Q: How does the starting design, a 64-residue minibinder, sit on 4-hydroxybenzoate synthetase (chorismate lyase) from Bibersteinia trehalosi? These are the two sequences.
Target: MSPQDLRLYRSLLSCPAWQQHKNNLPVEVAKWLLHTSSLTEKLQGVCHCFQVEVLQEGWQHIAQWGLCWVREVVLKCGTTEWIFAQTILPQATIDNVAQPVLTLGEKAIGLWLFPQNPKRISLEWQRKNSLYARRSELLLKGYPIEIKELFLKDFPFTYETNHSAV
Starting design: MSDREFQAAMASIRRKIPHASESELIAMAYGLMQMLRQSENPEHKAELYRMLQRVAAQLDRLDQ

Computed backbone of the complex, before any changes:
């Protein structure tokens, strides 16, 4: 991940073009963008060597949330970068229900989070610069978590359909 | 939002929670999260977190 790529990916996730309607989403893209259960489990089902690389994490002031733990990772299959993910956890979320995230390391947050049955409050998507992204708002025991995921150029949207088409 | 308007909104949501459907509870949570992001009042933020916990608990009861 180059510094220029990281800056680009952050800017794409900051674009305010989020939408909820399904119009004009290709079926294969919708299967990934609108997936409401663990994305990590879905990735592990199609990837021979799933890996997480932490690019940056730490406390940041986010204008809408105040002080947050912000975690940025790239999800990889082998050496191929598939998804840039940004997870935003307000301080109240960390303090009350998510302290293990502070020491999560290079493990997928979804493997810790989704077994606890968080409630999905919203799921939105956008397309910018020919890349698709999704934005999830979740509650874990009433505490908010925001996850943004940018599907990178080498992400194989058709991969699951080829394996499931029998 | 004045404190009186805020307290009236919280009282209204609290009354609705026991009778709300799953979709109504999700809509309440969405609205509460919007209020949380827009509020600069620490006491209102604390109450919004408590109300989000009530909504989440009721969602869990409906999942049984």
């Amino acid at each position: 991940m180059s510094p220029q790529d990281l800056r680009l990916y952050r800017s794409l996730l900051s674009c305010p073009a989020w939408q909820q309607h399904k119009n004009n989403l290709p079926v294969e893209v919708a299967k990934w963008l609108l997936h409401t259960s663990s994305l990590t489990e879905k990735l592990q089902g199609v990837c021979h060597c799933f890996q997480v690389e932490v690019l940056q994490e730490g406390w940041q002031h986010i204008a809408q949330w105040g002080l947050c733990w912000v975690r940025e990772v790239v999800l990889k299959c082998g050496t191929t970068e598939w998804i840039f993910a940004q997870t935003i956890l307000p301080q109240a979320t960390i303090d009350n229900v998510a302290q293990p995230v502070l020491t999560l390391g290079e493990k997928a947050i979804g493997l810790w989070l989704f077994p606890q049955n968080p409630k999905r409050i919203s799921l939105e998507w956008q397309r910018k610069n020919s890349l698709y992204a999704r934005r999830s708002e979740l509650l874990l025991k009433g505490y908010p978590i925001e996850i943004k995921e940018l599907f990178l150029k080498d992400f194989p949207f058709t991969y699951e359909t080829n394996h499931s088409a029998v | 939002m004045s404190d009186r308007e805020f307290q009236a909104a919280m009282a209204s949501i609290r009354r609705k929670i026991p009778h709300a459907s799953e979709s109504e509870l999700i809509a309440m949570a969405y609205g509460l999260m919007q209020m949380l992001r827009q509020s600069e009042n620490p006491e209102h933020k604390a109450e919004l977190y408590r109300m989000l916990q009530r909504v989440a608990a009721q969602l869990d009861r409906l999942d049984q």

A: It lays two helices across the target. On helix 2, the binder's I26, A29, Y30 and M33 gather around the target's I121, with M33 also reaching E137, L139 and P144. Further along, L36 rests on W65, while R37 touches Q64 and W65 and forms a salt bridge with E137, despite having R135, another positive charge, close by. On helix 3, Y49 covers A92, Y143 and P144, L52 meets L139, and Q53 hydrogen-bonds to Y143. L59 lies against K119, which also forms salt bridges with D60 and D63. So the site is a greasy centre with charged edges. Everything here, shapes and binding outcomes alike, comes from computation; none of it was measured.

Q: The first candidate carries A29F/R37K. What happens?

A: It is far inferior by the score, and the model finds no pose it trusts. A29 is a small residue against the target's I121, and R37 holds the salt bridge with E137. Lysine keeps the positive charge, so a likelier problem, as an inference, is the bulk of phenylalanine where alanine sat. The two changes came together, so neither can be blamed for certain. The starting design remains the working design.

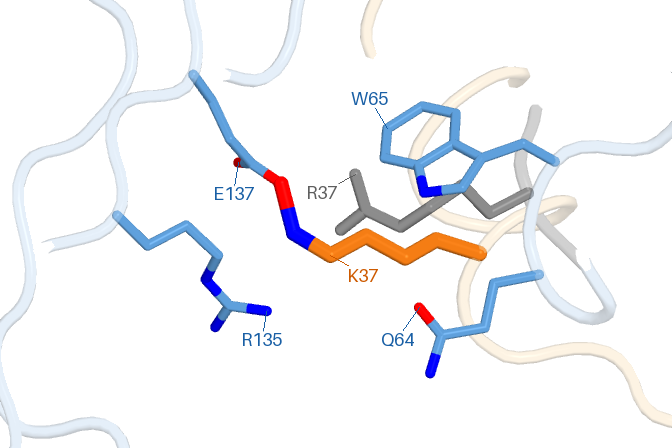
R37K on the binder, with the target's Q64, W65, R135 and E137; the old side chain is gray, the new one orange and the target's residues blue. The close-ups each come from a single predicted structure, whose polar contacts are dashed; the discussion ignores those that don't recur across predictions.

Q: Next, M33Q/R37N/A56Y, on that same starting design?

A: This candidate is predicted to bind much worse, again without a dependable pose. In the working design M33 sits among I121, L139 and P144, R37 pairs with E137, and A56, on helix 3, only grazes K141 and G142. Glutamine brings polarity to a greasy spot and asparagine removes the charge facing E137; either could plausibly hurt, but the candidate doesn't separate them, or clear A56Y. The working design stays.

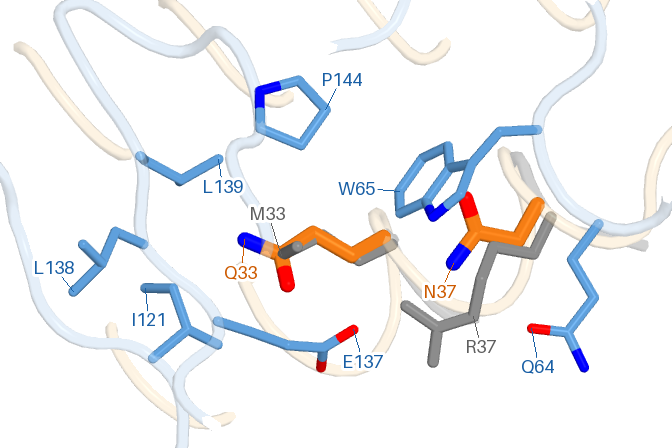
M33Q and R37N laid onto the earlier design's pose, with the target's Q64, W65, I121, E137, L138, L139 and P144.

Q: What about I26A/D60N?

A: Predicted binding is greatly reduced. I26, on helix 2, loses most of its hold on the target's I121 when cut back to alanine. D60, on helix 3, gives up its salt bridge with K119, since asparagine has no charge, and is left with only a slight touch. Lost greasy surface and lost charge pairing may both contribute; their shares are unknown. Neither change is kept.

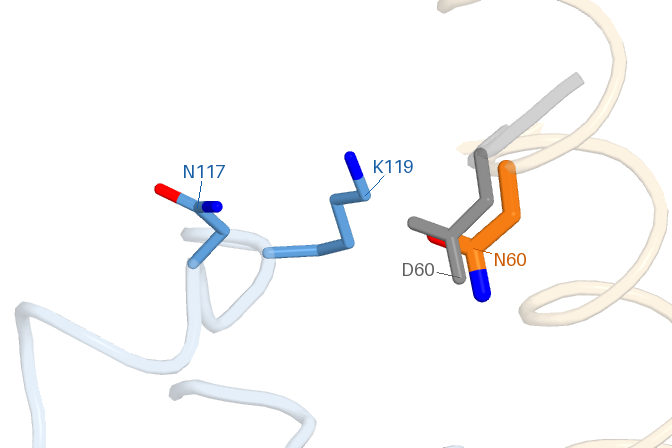
D60N on the binder, with the target's N117 and K119.

Q: And Y30F/L36F/D60E?

A: The candidate is inferior by the score. F30 still covers the target's I121 and S122, and F36 still rests on W65. E60 keeps its negative charge but no longer holds K119, although the binder's E22 picks up a salt bridge there. Meanwhile the unchanged M33 swings onto W65 and leaves L139 and P144. That shift away from greasy neighbours may be part of the cost, but three changes are mixed here. The working design is still the starting one.

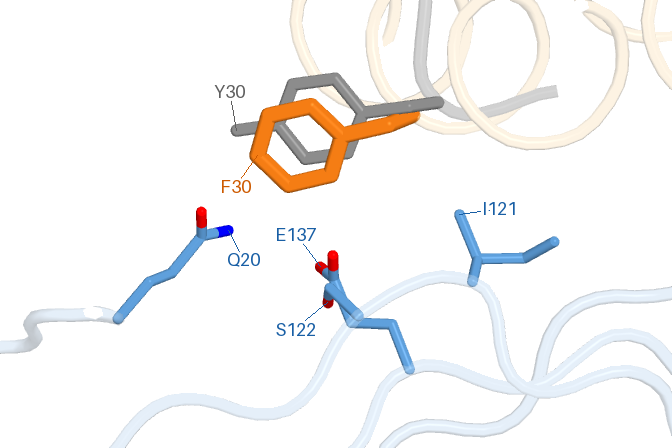
Y30F on the binder, with the target's Q20, I121, S122 and E137.

Q: Then A9L/M33F?

A: This one is computed to be unfavorable. Position 9, on helix 1, has no lasting contact with the target before or after. At 33, phenylalanine keeps E137 and P144 and gains W65, but loses I121 and L139. A plausible reading is that the bulky, rigid ring fits this greasy pocket less well than flexible methionine, though A9L came along too. M33 stays.

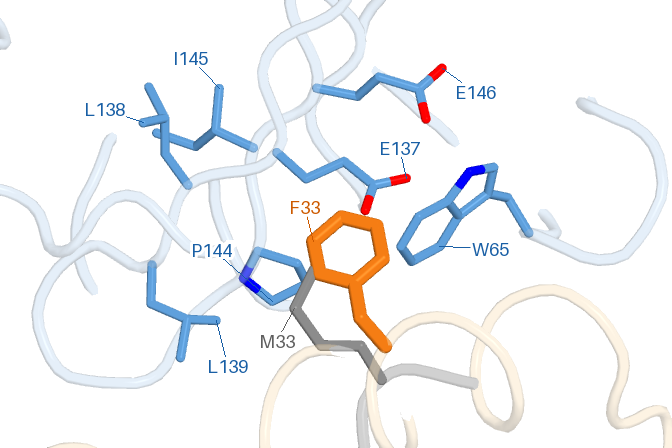
M33F on the binder, with the target's W65, E137, L138, L139, P144, I145 and E146.

Q: How does Y49M/L52G/A56N fare?

A: Predicted binding is about unchanged. On helix 3, M49 holds P144 but lets go of A92 and Y143, and G52, with no side chain to offer, only brushes L139 and G142. Against those losses, N56 now lies on K141 and G142 and hydrogen-bonds to the backbone of G142. The gain at 56 may offset the losses, but the changes were not tested apart. With no improvement, none is carried forward.

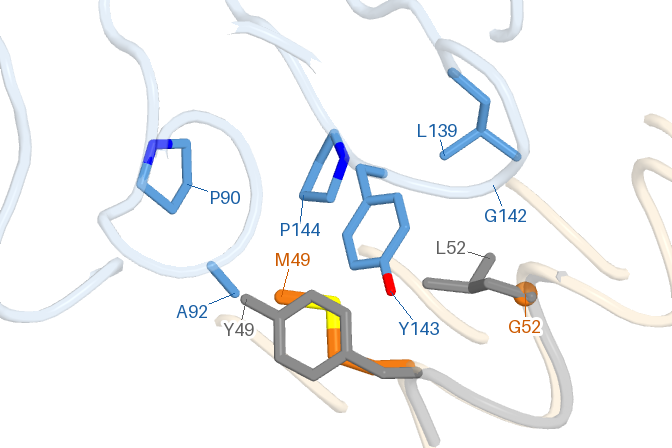
Y49M and L52G on the binder, with the target's P90, A92, L139, G142, Y143 and P144.

Q: And R37Y/Q53Y/L59D?

A: It is predicted to bind far worse, and no reliable pose emerges. What was at stake is clear: R37's salt bridge with E137, Q53's hydrogen bond to Y143, and L59's contact with K119. Tyrosine at 37 cannot supply the positive charge that E137 was paired with, which may matter, but the other two changes could be just as costly. The starting design is still the one to beat.

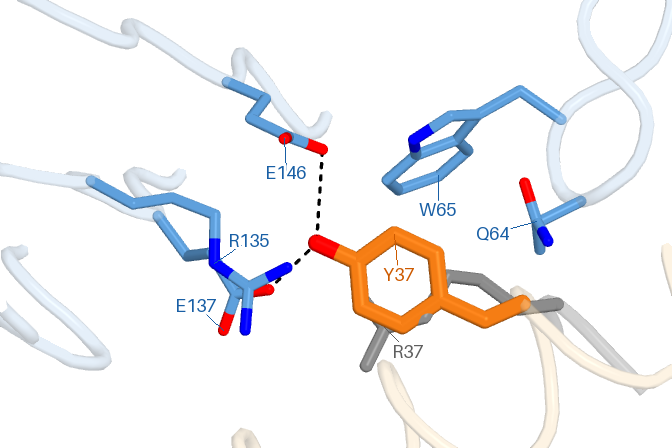
R37Y on the binder, with the target's Q64, W65, R135, E137 and E146.

Q: What does M33L/L59M do?

A: The candidate is superior by the score and becomes the working design, so both changes carry forward. L33 touches the same target residues as methionine did, I121, E137, L139 and P144, and M59 still lies on K119. Both swaps exchange one greasy side chain for another of similar size, which explains why the interface survives but not why it improves. The contacts don't show that, nor which change matters.

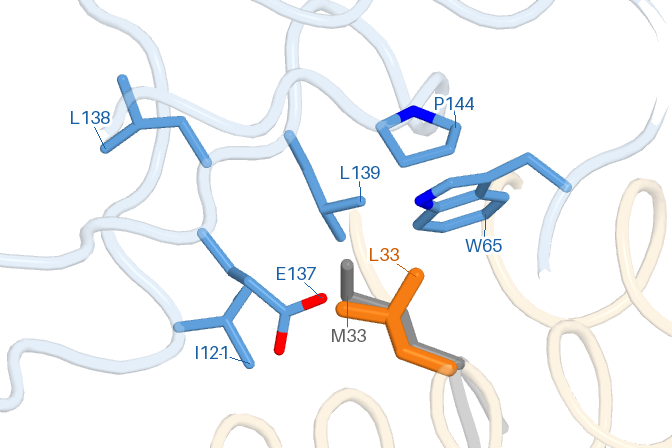
M33L on the binder, with the target's W65, I121, E137, L138, L139 and P144.

Q: Onto that design go R37K/A56V/D63E. What is the outcome?

A: Predicted binding is improved again. K37 keeps everything arginine had: the contacts with Q64 and W65, the salt bridge with E137, and the nearby like charge of R135. V56 turns a graze into real contact with K119, L139, K141 and G142. E63 keeps the salt bridge with K119 and adds a hydrogen bond to N117, while L52 now also reaches G142. The extra greasy contact at 56 is one likely contributor, but the three changes share the credit. All three join M33L and L59M in the working design.

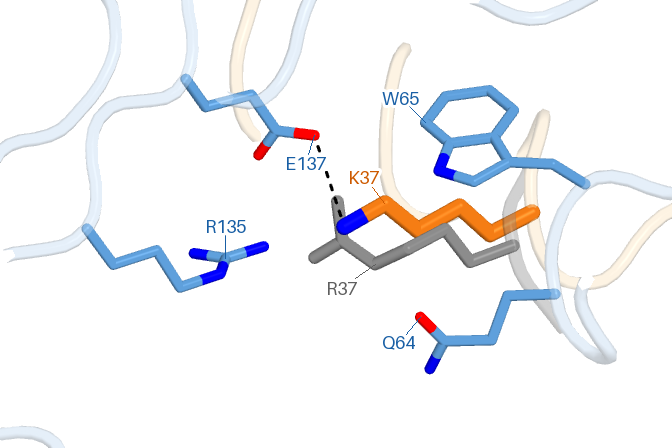
R37K on the binder, with the target's Q64, W65, R135 and E137.

Q: Now A29G/Y30K?

A: There is no real change in predicted binding. G29 barely reaches the target's I121, as expected once the methyl group is gone, while K30 still lies along I121, presumably through the greasy part of its long chain. Helix 2 seems to tolerate this pair, but tolerance is not a gain, so A29 and Y30 remain.

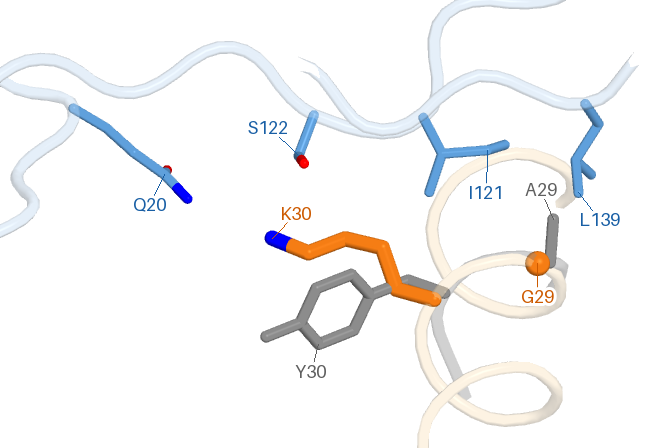
Y30K and A29G on the binder, with the target's Q20, I121, S122 and L139.

Q: Does E22Y/S23A/L52M differ from the working design?

A: Hardly: by the score the two are level. Positions 22 and 23, on helix 2, have no steady contact to begin with; Y22 gains only a light touch on K119, and A23 gains nothing. M52 covers L139 and G142 just as leucine did, which fits a swap between two flexible greasy side chains. The working design is kept.

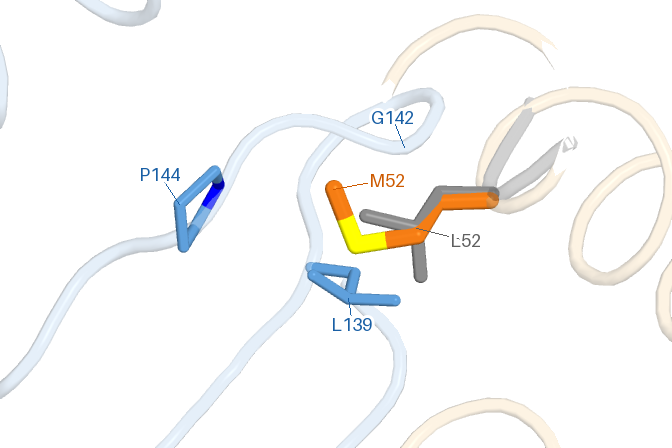
L52M on the binder, with the target's L139, G142 and P144.

Q: And Y30F/L52V?

A: This candidate is predicted to bind worse. Yet F30 still covers I121, and V52 still meets L139 and G142, so the listed contacts don't explain the drop. Valine is smaller than leucine and may fill its spot less fully, but that is only a guess, and the loss of tyrosine's hydroxyl can't be ruled out. Both changes are dropped.

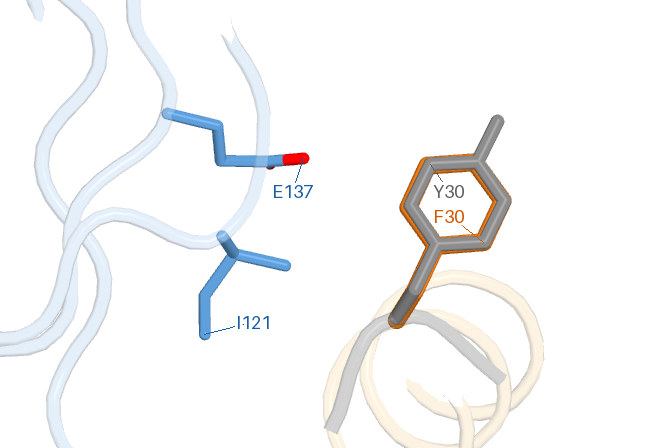
Y30F on the binder, with the target's I121 and E137.

Q: What of Q34R/S39T/D60E?

A: Predicted binding stays about the same. R34, on helix 2, gains a salt bridge with the target's E137, where glutamine made only slight contact. E60 trades the salt bridge with K119 for a faint touch, and position 39, in a loop, meets nothing either way. One charge pair gained and one lost could roughly cancel. Nothing is carried forward.

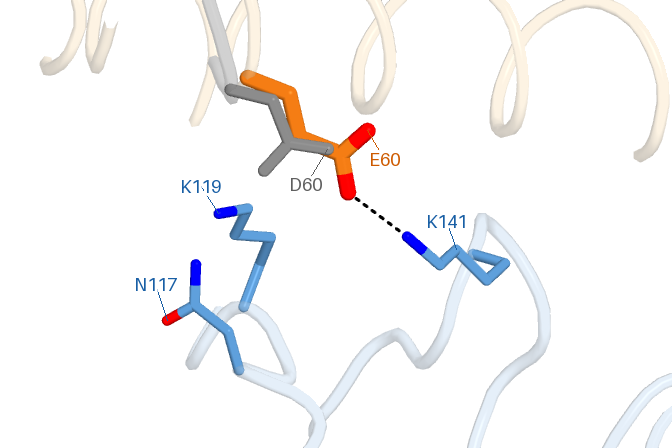
D60E on the binder, with the target's N117, K119 and K141.

Q: Then K37N/V56L?

A: It is far inferior by the score, with no pose to rely on. K37 had paired with E137, and V56 had lain against K119, L139, K141 and G142. Asparagine can't replace the lost positive charge, a reasonable suspect, but leucine's different shape at 56 may also contribute. K37 and V56 both stay.

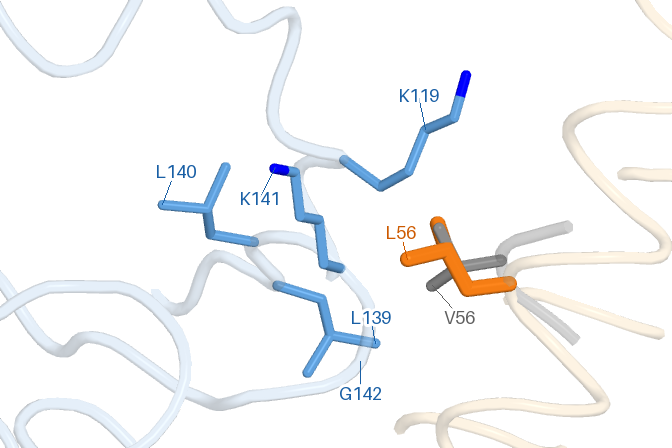
V56L on the binder, with the target's K119, L139, L140, K141 and G142.

Q: How about Y30K/E63Q?

A: The score barely moves. K30 again keeps its contact with I121. Q63 loses the salt bridge with K119 and the hydrogen bond to N117, but makes a hydrogen bond to K119 instead. Being polar, glutamine may recover part of what the charge provided. The working design is unaltered.

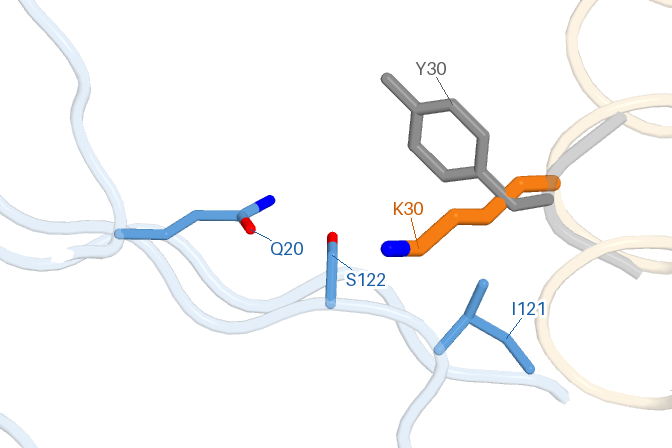
Y30K on the binder, with the target's Q20, I121 and S122.

Q: And L36Y/L52K?

A: This is computed to be strongly unfavorable. Y36 still rests on W65, but K52 leaves L139 and hydrogen-bonds to the backbone of G142. Around them, A29 loses I121, L33 swaps L139 for W65, and Y49 loses A92, while K37 gains a salt bridge with E146. The likely reading is that new polar contacts don't repay the greasy ones lost, though the two changes can't be separated.

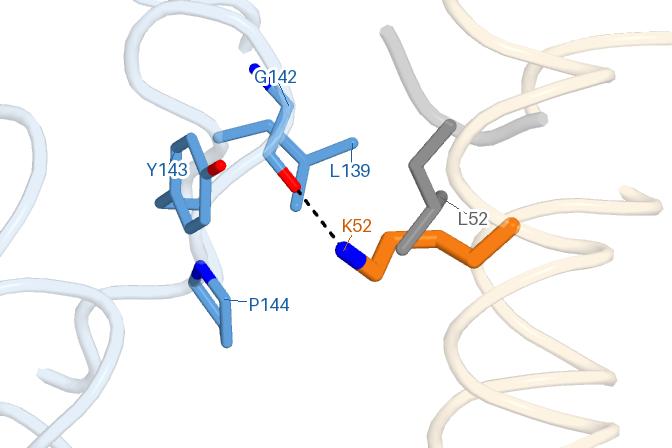
L52K on the binder, with the target's L139, G142, Y143 and P144.

Q: Which design ends up best, and what sets it apart from the start?

A: The best is the working design carrying M33L/R37K/A56V/L59M/D63E. It is predicted to bind better than the starting design, and its modelled interface is confident.
Final design: MSDREFQAAMASIRRKIPHASESELIAMAYGLLQMLKQSENPEHKAELYRMLQRVVAQMDRLEQ

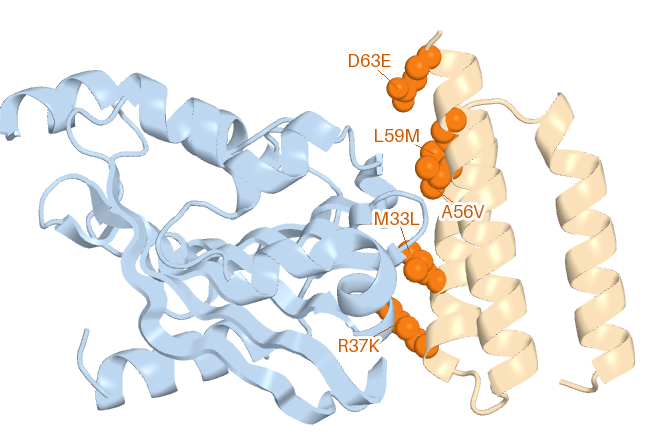
The whole final complex, with the target pale blue, the binder pale orange and the side chains that differ from the start as orange spheres.

Q: So what does this target want from a binder?

A: The predictions favor a greasy core on helix 2. Around the target's I121 and L139, that means isoleucine at 26, a small residue at 29, and leucine at 33, with methionine next best; glutamine and phenylalanine at 33 appear only in losing candidates. Leucine at 36 suits W65. Position 30 accepts lysine, while phenylalanine there twice accompanies a decline, for reasons the contacts don't show.

At 37 the predictions favor a positive charge, lysine or arginine, facing E137. Asparagine and tyrosine occur only in candidates that fall far behind, though never alone.

On helix 3, leucine or methionine suits 52; valine and lysine there come with losses. Valine at 56 accompanies a gain, and leucine or methionine at 59 covers K119. Acidic residues at 60 and 63 suit K119, with aspartate holding it better at 60 and glutamate also reaching N117 from 63. Y49 and Q53 serve the Y143 side.

What to avoid, then, is bulk at 29, polar groups in the greasy core, and loss of the positive charge at 37. Since most changes were made in company, these are leanings, not proofs.